Side-chain preferences of a nanobody modelled against a BrnT family toxin

The starting design was a 125-residue nanobody that sat against a BrnT family toxin from Aurantimonadaceae with all three of its binding loops (CDRs).

Target sequence: MGGGVSFEWDPAKAEANIASGRPPFTDVHRFDFATAAIFRDERRNYGEVRKIAIGIIGERHHVLVYTERAGRVRVISLRKANQREVDIHDRYTESVRKDRRDR

Starting design: EVQLVESGGGLVQPGGSLRLSCAASGFTINRDRMSWVRQAPGKGLEWIGRIYFFGLKVYNPSLKSLVTISRDNSKNTLYLQMNSLRAEDTATYYCARPNMVLQEDDEYLAGMEYWGQGTTVTVSS

Backbone model:
Amino acid sequence: MGGGVSFEWDPAKAEANIASGRPPFTDVHRFDFATAAIFRDERRNYGEVRKIAIGIIGERHHVLVYTERAGRVRVISLRKANQREVDIHDRYTESVRKDRRDR
Amino acid sequence: EVQLVESGGGLVQPGGSLRLSCAASGFTINRDRMSWVRQAPGKGLEWIGRIYFFGLKVYNPSLKSLVTISRDNSKNTLYLQMNSLRAEDTATYYCARPNMVLQEDDEYLAGMEYWGQGTTVTVSS
Repeated sequence: MGGGVSFEWDPAKAEANIASGRPPFTDVHRFDFATAAIFRDERRNYGEVRKIAIGIIGERHHVLVYTERAGRVRVISLRKANQREVDIHDRYTESVRKDRRDR
Repeated sequence: EVQLVESGGGLVQPGGSLRLSCAASGFTINRDRMSWVRQAPGKGLEWIGRIYFFGLKVYNPSLKSLVTISRDNSKNTLYLQMNSLRAEDTATYYCARPNMVLQEDDEYLAGMEYWGQGTTVTVSS
């Protein structure tokens, strides 16, 4: 269940993503945005705002790179997360949980 | 420069309703994840909910029945509608935008969240 998010993508990029051994873009419909750690991608001037989301699909952390188009998520790439990215997501979710609880 | 200015707080009787506003400048509110949080006197911060640029809303389960988050993109303004208010809802309410960036050498920076000054809601008979 994708939580009501509308996705779009370039078919050529989706094919390239699969060709590189990565998950199909259709898996993004299962991406958990509610718990994702989402960052602005400022590594380069891309000419558009890029976001990088570290989050869960099934039981595995993934990295979703996307841009925003008229309320839609335009998928640029999707891959499994490495251990560093898993650690970042774990620290982020732990911080959010502590902030939300009366302690 | 990013600025968030909350307004709409005040004195309200139990059972009443208020709509809080958060006027944003320095960025476009519908391109970022935005949150509402509150802090009751002498207590820690309590997350209320958030809205994503694509419209998904996520709420604190204990508050879900009492609050609704919305936005008006033409006014670059975030809203919190609160209903059936109780004395325990007395708090200072803040909107927030996280400052989370991926920079050179794949460095992830989770900096300070941008916060407004807050608007105070007092629920009292």

All structures and changes in binding were predicted by computation, and none was confirmed by measurement. Numbering runs sequentially along each chain and follows no antibody scheme.

In CDR1, Arg31 and Arg33 made polar contacts. In CDR2, Tyr52, Phe53 and Phe54 covered a largely nonpolar patch that included the target's Phe33, Ile38, Tyr66 and Val73. In CDR3, Met100 and Leu102 paired their backbones with the target's at Arg40 and Glu42, while the binder's Tyr108 lay against target Phe39, Ile54, Glu85 and Ile88. Each substitution was made in the best design so far, called the working design, and compared with it.

Round 1 changed Val101 to Thr in CDR3, where the valine rested against target Glu42. Predicted affinity was neither clearly raised nor lowered, and valine was kept. Threonine touched both Arg40 and Glu42 of the target. Its branched shape resembles valine's, which probably made the exchange easy to accommodate.

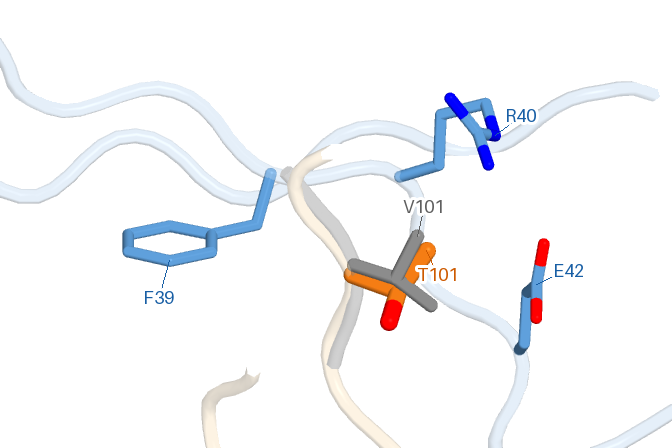
Val101 to Thr, with the old side chain in gray, the new one in orange, and target Phe39, Arg40 and Glu42 in blue. Only one of the repeated predictions is pictured each time, with dashes for its possible hydrogen bonds; the text follows the consensus of the predictions, so the two can differ.

Round 2 changed Phe53 to Arg, replacing a CDR2 ring that lay against target Tyr66, Glu68 and Val73. After this substitution, the binder showed a large loss in predicted affinity. No reliable pose emerged. A flexible, charged side chain was presumably a poor substitute for aromatic packing, even with a glutamate nearby.

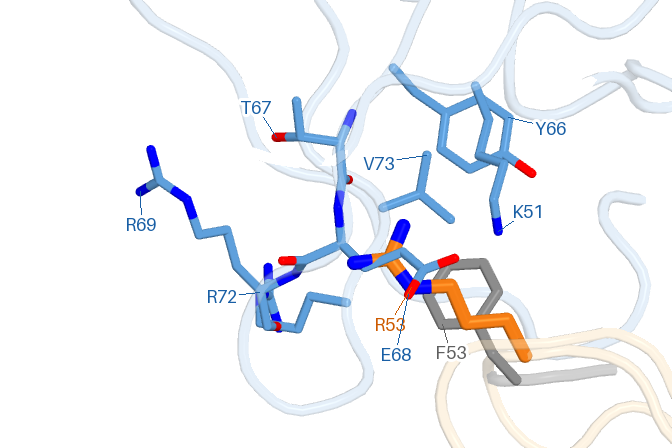
Phe53 to Arg, overlaid on the earlier pose, near target Tyr66, Glu68 and Val73.

Round 3 returned to the valine beside target Glu42, changing Val101 to Glu. The variant was predicted to perform worse than the working design. Its placement was uncertain, but repulsion between the two glutamates is a plausible cause.

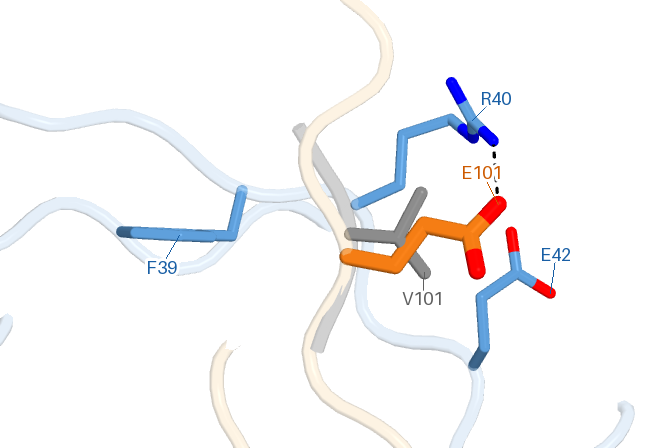
Val101 to Glu, with target Phe39, Arg40 and Glu42.

Round 4 put a shorter acid next to target Glu42, changing Val101 to Asp. Computed affinity was lowered sharply, and the binder could not be placed with confidence. Besides carrying the same charge as glutamate, aspartate is poorly suited to extended strands and may have disturbed the backbone pairing on either side.

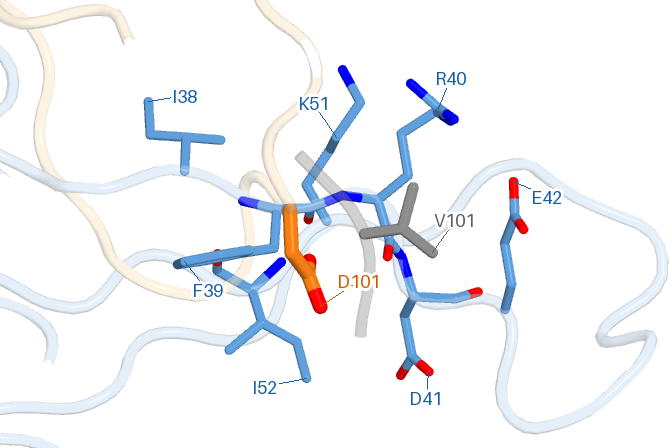
Val101 to Asp, overlaid on the earlier pose, near target Arg40, Asp41 and Glu42.

Round 5 changed Leu102 to Glu. This CDR3 leucine made backbone hydrogen bonds to target Arg40 and Glu42 and leaned on Arg43 and Ile52. The substitution brought a large predicted loss in affinity. There was no dependable pose to inspect, though placing a charge against the nonpolar isoleucine would probably be costly.

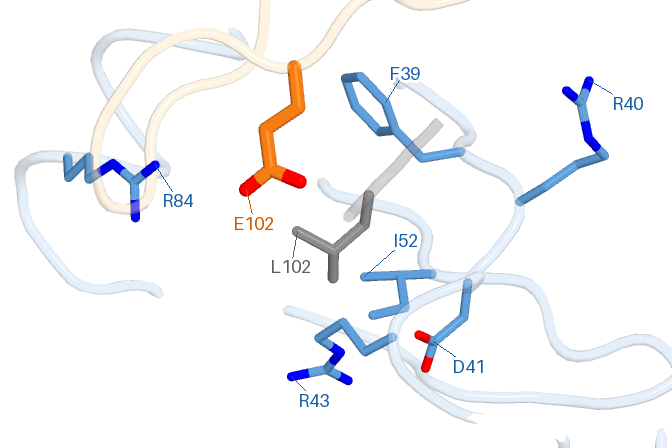
Leu102 to Glu, overlaid on the earlier pose, near target Arg40, Arg43 and Ile52.

Round 6 changed Phe54 to Tyr, adding a hydroxyl to the CDR2 ring that sat among target Val5, Phe33 and Val73. In the predictions, this variant performed worse than the working design. Its pose was unresolved, but those hydrophobic neighbours would likely offer a hydroxyl little in return for the water it shed.

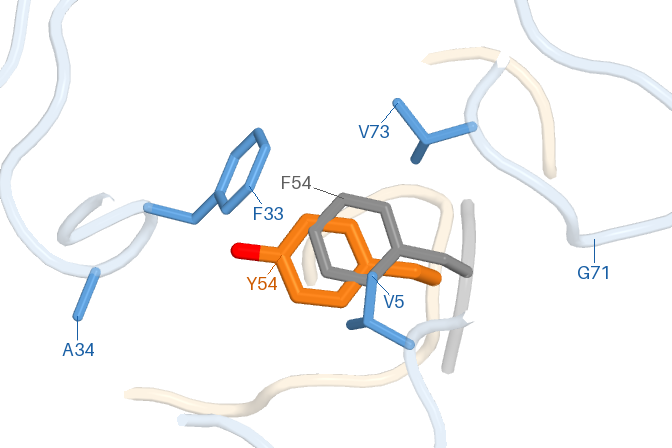
Phe54 to Tyr, with target Val5, Phe33 and Val73.

Round 7 changed Arg33 to Asp in CDR1, where the arginine hydrogen-bonded to target Tyr92 and the backbone of Ala36. Predicted affinity was raised, and the variant became the working design. The binder shifted, Asp33 formed a hydrogen bond to target Tyr66, and both it and its neighbour Asp32 made salt bridges to target Lys51. Removing a long, positive side chain near that lysine may have mattered as much as the new bonds.

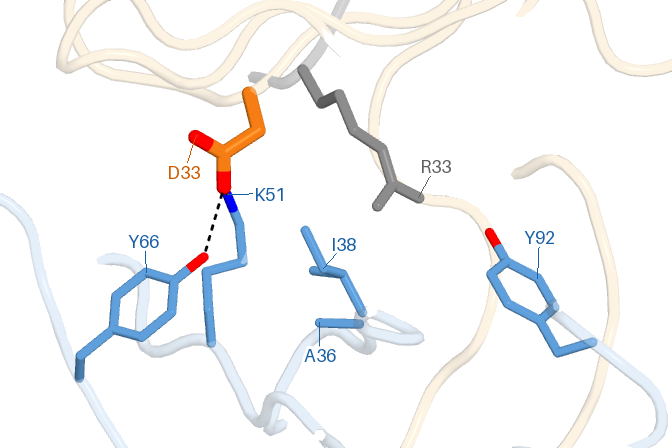
Arg33 to Asp, with target Ala36, Lys51, Tyr66 and Tyr92.

Round 8 changed Arg31 to Asp, at a CDR1 position that lay against target Glu68 and formed a salt bridge with it. The binder then showed a steep loss in computed affinity. No trustworthy pose was obtained. In this arrangement of the loop, the substitution probably turned an attraction into a repulsion.

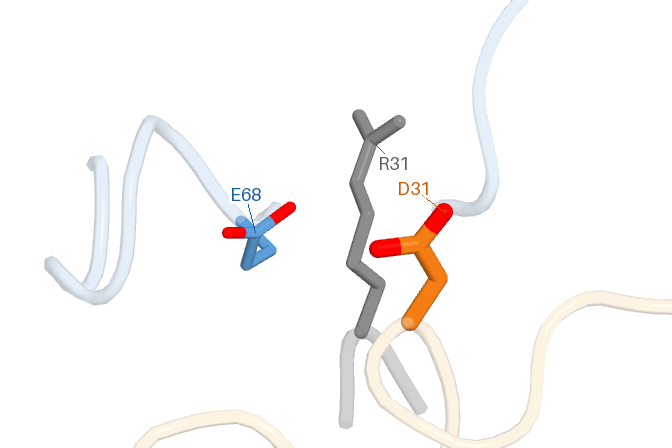
Arg31 to Asp, with target Glu68.

Round 9 changed Asp33 to Pro, replacing the partner of target Lys51 and Tyr66. The variant was predicted to perform about on par with the working design, which kept Asp33. Proline only grazed target Ile38, but the pose shifted and the binder's Arg31 regained a backbone hydrogen bond to target Lys51. Either the aspartate's bonds were dispensable or contacts elsewhere made up for them.

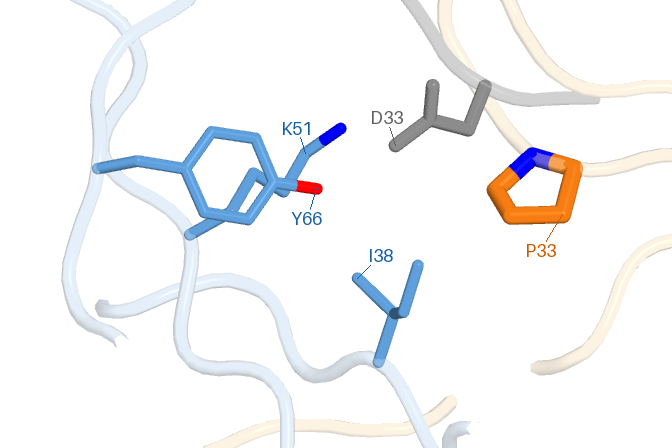
Asp33 to Pro, with target Ile38, Lys51 and Tyr66.

Round 10 changed Tyr108 to Phe in CDR3. The tyrosine contacted target Phe39, Glu85 and Ile88 and hydrogen-bonded to the glutamate. Relative to the working design, modelled affinity was lowered. Phenylalanine still packed in the same site, against target Phe39, Ile54, Arg84 and Ile88, which points to the missing hydrogen bond as the likely cost.

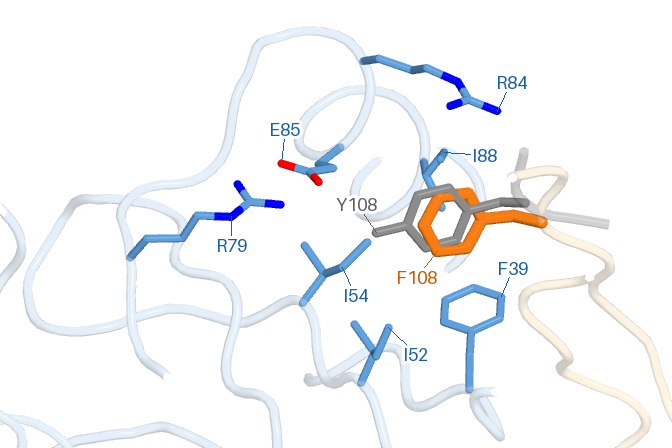
Tyr108 to Phe, with target Phe39, Ile54, Glu85 and Ile88.

Round 11 changed Asn99 to Asp, at a CDR3 position that then had no persistent contact with the target. A loss in affinity was predicted. The aspartate did form a salt bridge with target Arg40, but the binder moved, giving up contacts with target Ile38, Tyr66 and Glu68. These losses may have outweighed the new charge pair.

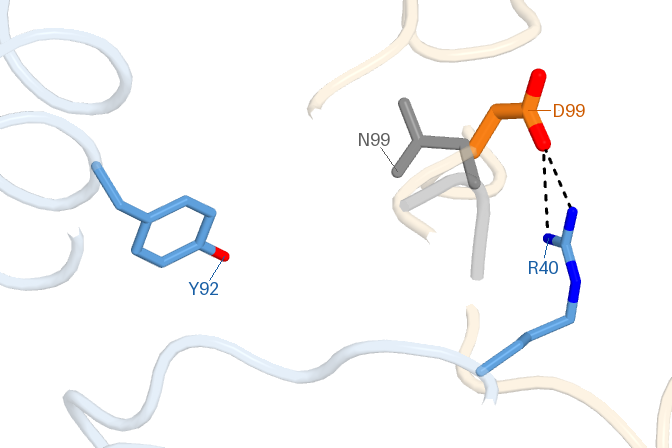
Asn99 to Asp, with target Arg40 and Tyr92.

Round 12 changed Asp106 to Gly in CDR3, where the aspartate formed a salt bridge with target Arg43. The variant was predicted to perform far better and was carried forward. Gly106 made a backbone hydrogen bond to target Arg84, and in a shifted pose the framework residue Trp47 met target Arg100. The binder's Arg31 left target Glu68 for Val49 and Lys51, while its Asp33 lost the salt bridge to that lysine. Glycine's flexibility and small size may have let the whole interface settle more favorably.

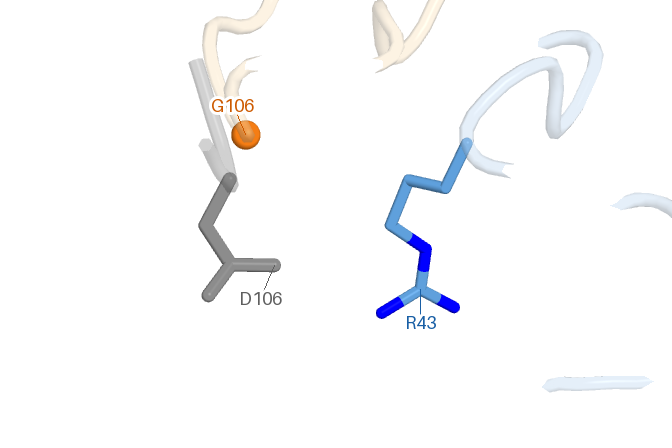
Asp106 to Gly, with target Arg43.

Round 13 changed Tyr108 to Glu, replacing the ring that lay on target Phe39, Ile54 and Ile88 and bonded to Glu85. Predicted affinity was greatly lowered. The glutamate found no lasting contact, and the pose moved. An acid was probably unsuited to a hydrophobic site bordered by another acid.

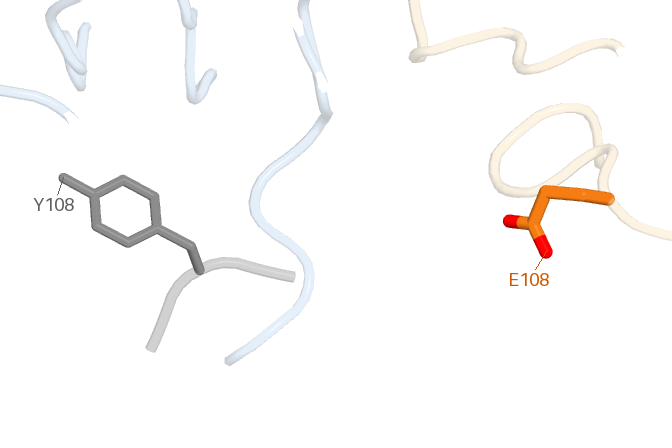
Tyr108 to Glu, with the old binder overlaid on the new pose and no target residue near enough to draw.

Round 14 changed Asp33 to Leu, at a point when the aspartate only brushed target Ile38 and Lys51. After the substitution, the binder showed a large computed loss in affinity. Leucine did not engage the target consistently, and the binder's Arg31 and Phe53 both lost contact with target Val49. Since aspartate and proline had fared alike, and arginine less well, the position may favor compact residues.

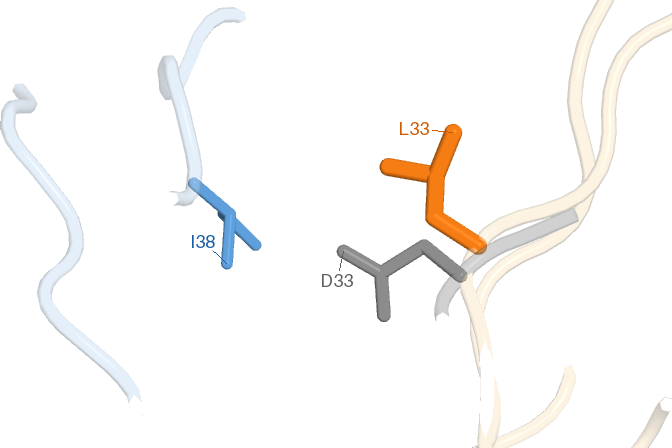
Asp33 to Leu, with target Ile38.

Round 15 changed Asn99 to Ser, where the asparagine now made glancing contact with target Arg40. The variant was predicted to perform far worse than the working design. Serine touched that arginine just as lightly, and although contacts with target Lys51 and Arg100 were lost elsewhere, the local contacts did not explain so large an effect.

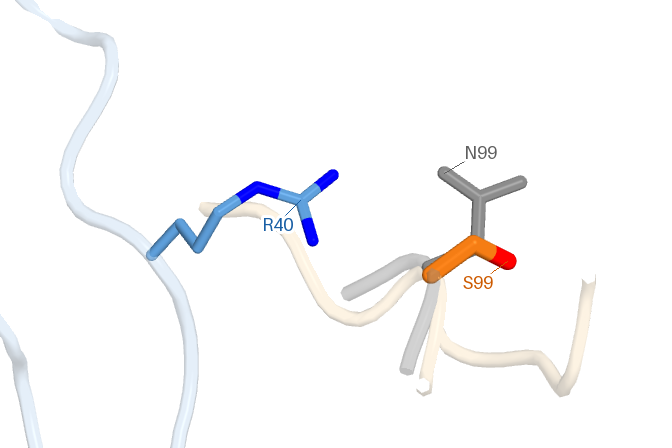
Asn99 to Ser, with target Arg40.

Round 16 again changed Arg31 to Asp, with the arginine now resting on target Val49 and making a backbone hydrogen bond to Lys51. Predicted affinity was raised, and the substitution joined the working design. Asp31 kept both contacts, and the neighbouring Asp32 gained a salt bridge to target Arg40. Unlike in round 8, there was no salt bridge with target Glu68 to lose, so added negative charge could plausibly complement the target's Arg40 and Lys51. The same substitution thus had opposite predicted effects before and after Gly106 was introduced.

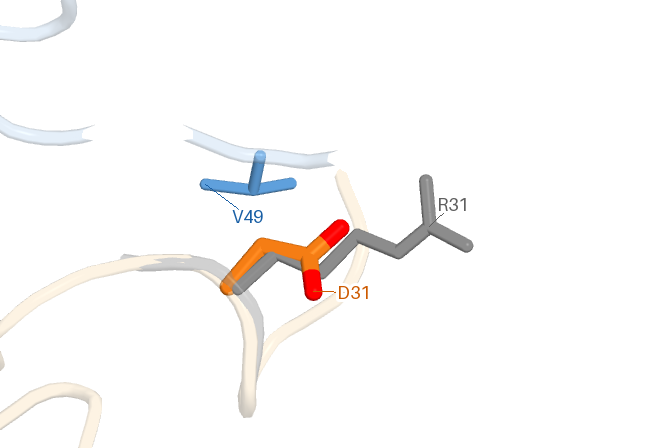
Arg31 to Asp, with target Val49.

Round 17 changed Tyr108 to His, in the site formed by target Phe39, Ile54, Glu85 and Ile88. A large loss in predicted affinity followed, and the model gave no convincing pose. The smaller, more polar ring probably could not both cover the hydrophobic surface and reach the glutamate.

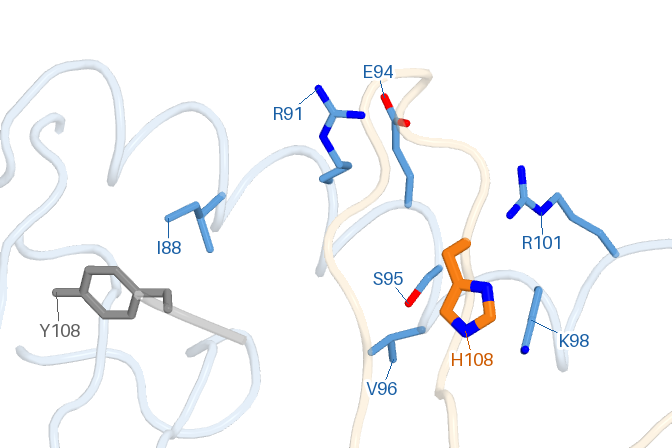
Tyr108 to His, overlaid on the earlier pose, near target Ile88, Arg91 and Ser95.

Round 18 changed Tyr52 to Asn in CDR2. The tyrosine lay against target Phe33 and Ile38 and hydrogen-bonded to the backbone of the former. Against the target, the variant was predicted to perform far worse. Asparagine preserved the hydrogen bond but lost the packing, and the pose shifted, suggesting that the ring supplied much of this position's value.

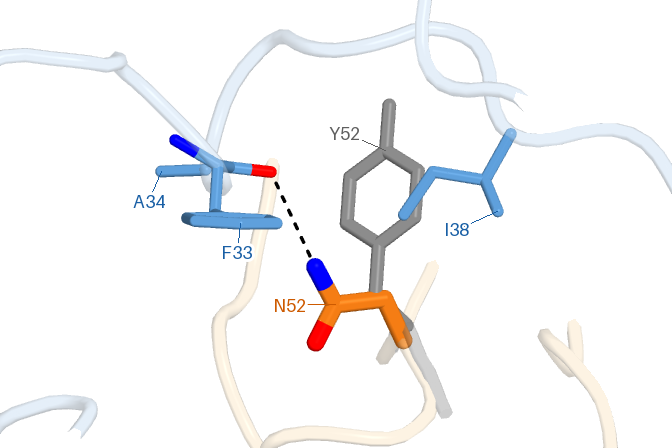
Tyr52 to Asn, with the old binder overlaid on the new pose, near target Phe33, Ala34 and Ile38.

Round 19 changed Leu102 to Asn. The leucine paired with the target backbone at Arg40, Glu42 and Arg43, and its side chain met Arg43 and Ile52. Computed affinity was lowered greatly, and the binding mode was left uncertain. As with glutamate, a polar side chain apparently could not replace leucine's packing, even without a charge.

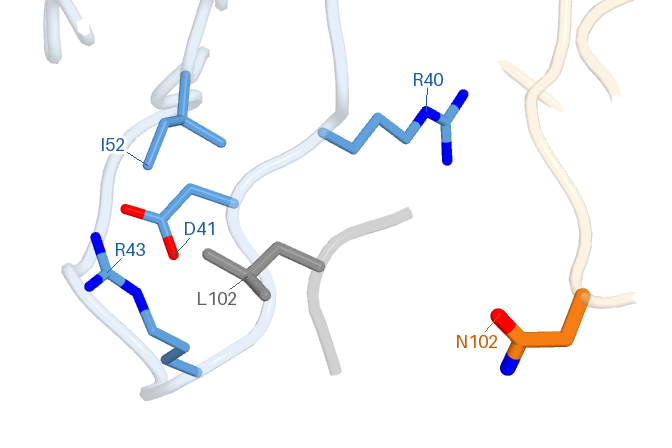
Leu102 to Asn, overlaid on the earlier pose, near target Arg40, Arg43 and Ile52.

The best design overall came from round 16 and combined Arg33 to Asp, Asp106 to Gly and Arg31 to Asp. It was predicted to bind far better than the starting design, and its interface was modelled with confidence.

Final design: EVQLVESGGGLVQPGGSLRLSCAASGFTINDDDMSWVRQAPGKGLEWIGRIYFFGLKVYNPSLKSLVTISRDNSKNTLYLQMNSLRAEDTATYYCARPNMVLQEDGEYLAGMEYWGQGTTVTVSS

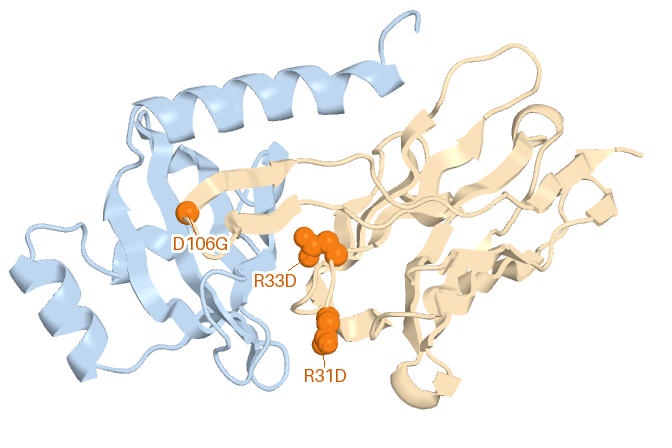
The final complex, with the target in pale blue, the binder in pale orange and the side chains that differ from the start as orange spheres.

Taken together, the predictions favor a binder anchored by aromatic and hydrophobic side chains. In CDR2, that means Tyr52 against target Phe33 and Ile38, Phe53 beside target Val49 and Glu68, and Phe54, with no added hydroxyl, against target Val5, Phe33 and Val73. In CDR3, it means backbone pairing through Met100 and Leu102, a neutral, branched valine or threonine between them, and the leucine side chain on target Ile52. Position 108 is best served by tyrosine, which offers both a ring for the hydrophobic surface and a hydroxyl for target Glu85.

Around these anchors, the predictions favor glycine at binder position 106, asparagine at 99 and a compact residue at 33. An acidic CDR1 suits the target's Arg40 and Lys51, although Asp31 helped only once Gly106 was present. The predictions disfavor acids at 101, polar replacements for Leu102, arginine or leucine at 33, and the loss of any of the anchoring rings. They also argue against choosing a residue for a salt bridge alone, since gaining one at 99 accompanied weaker predicted binding and giving one up at 106 accompanied a large predicted gain.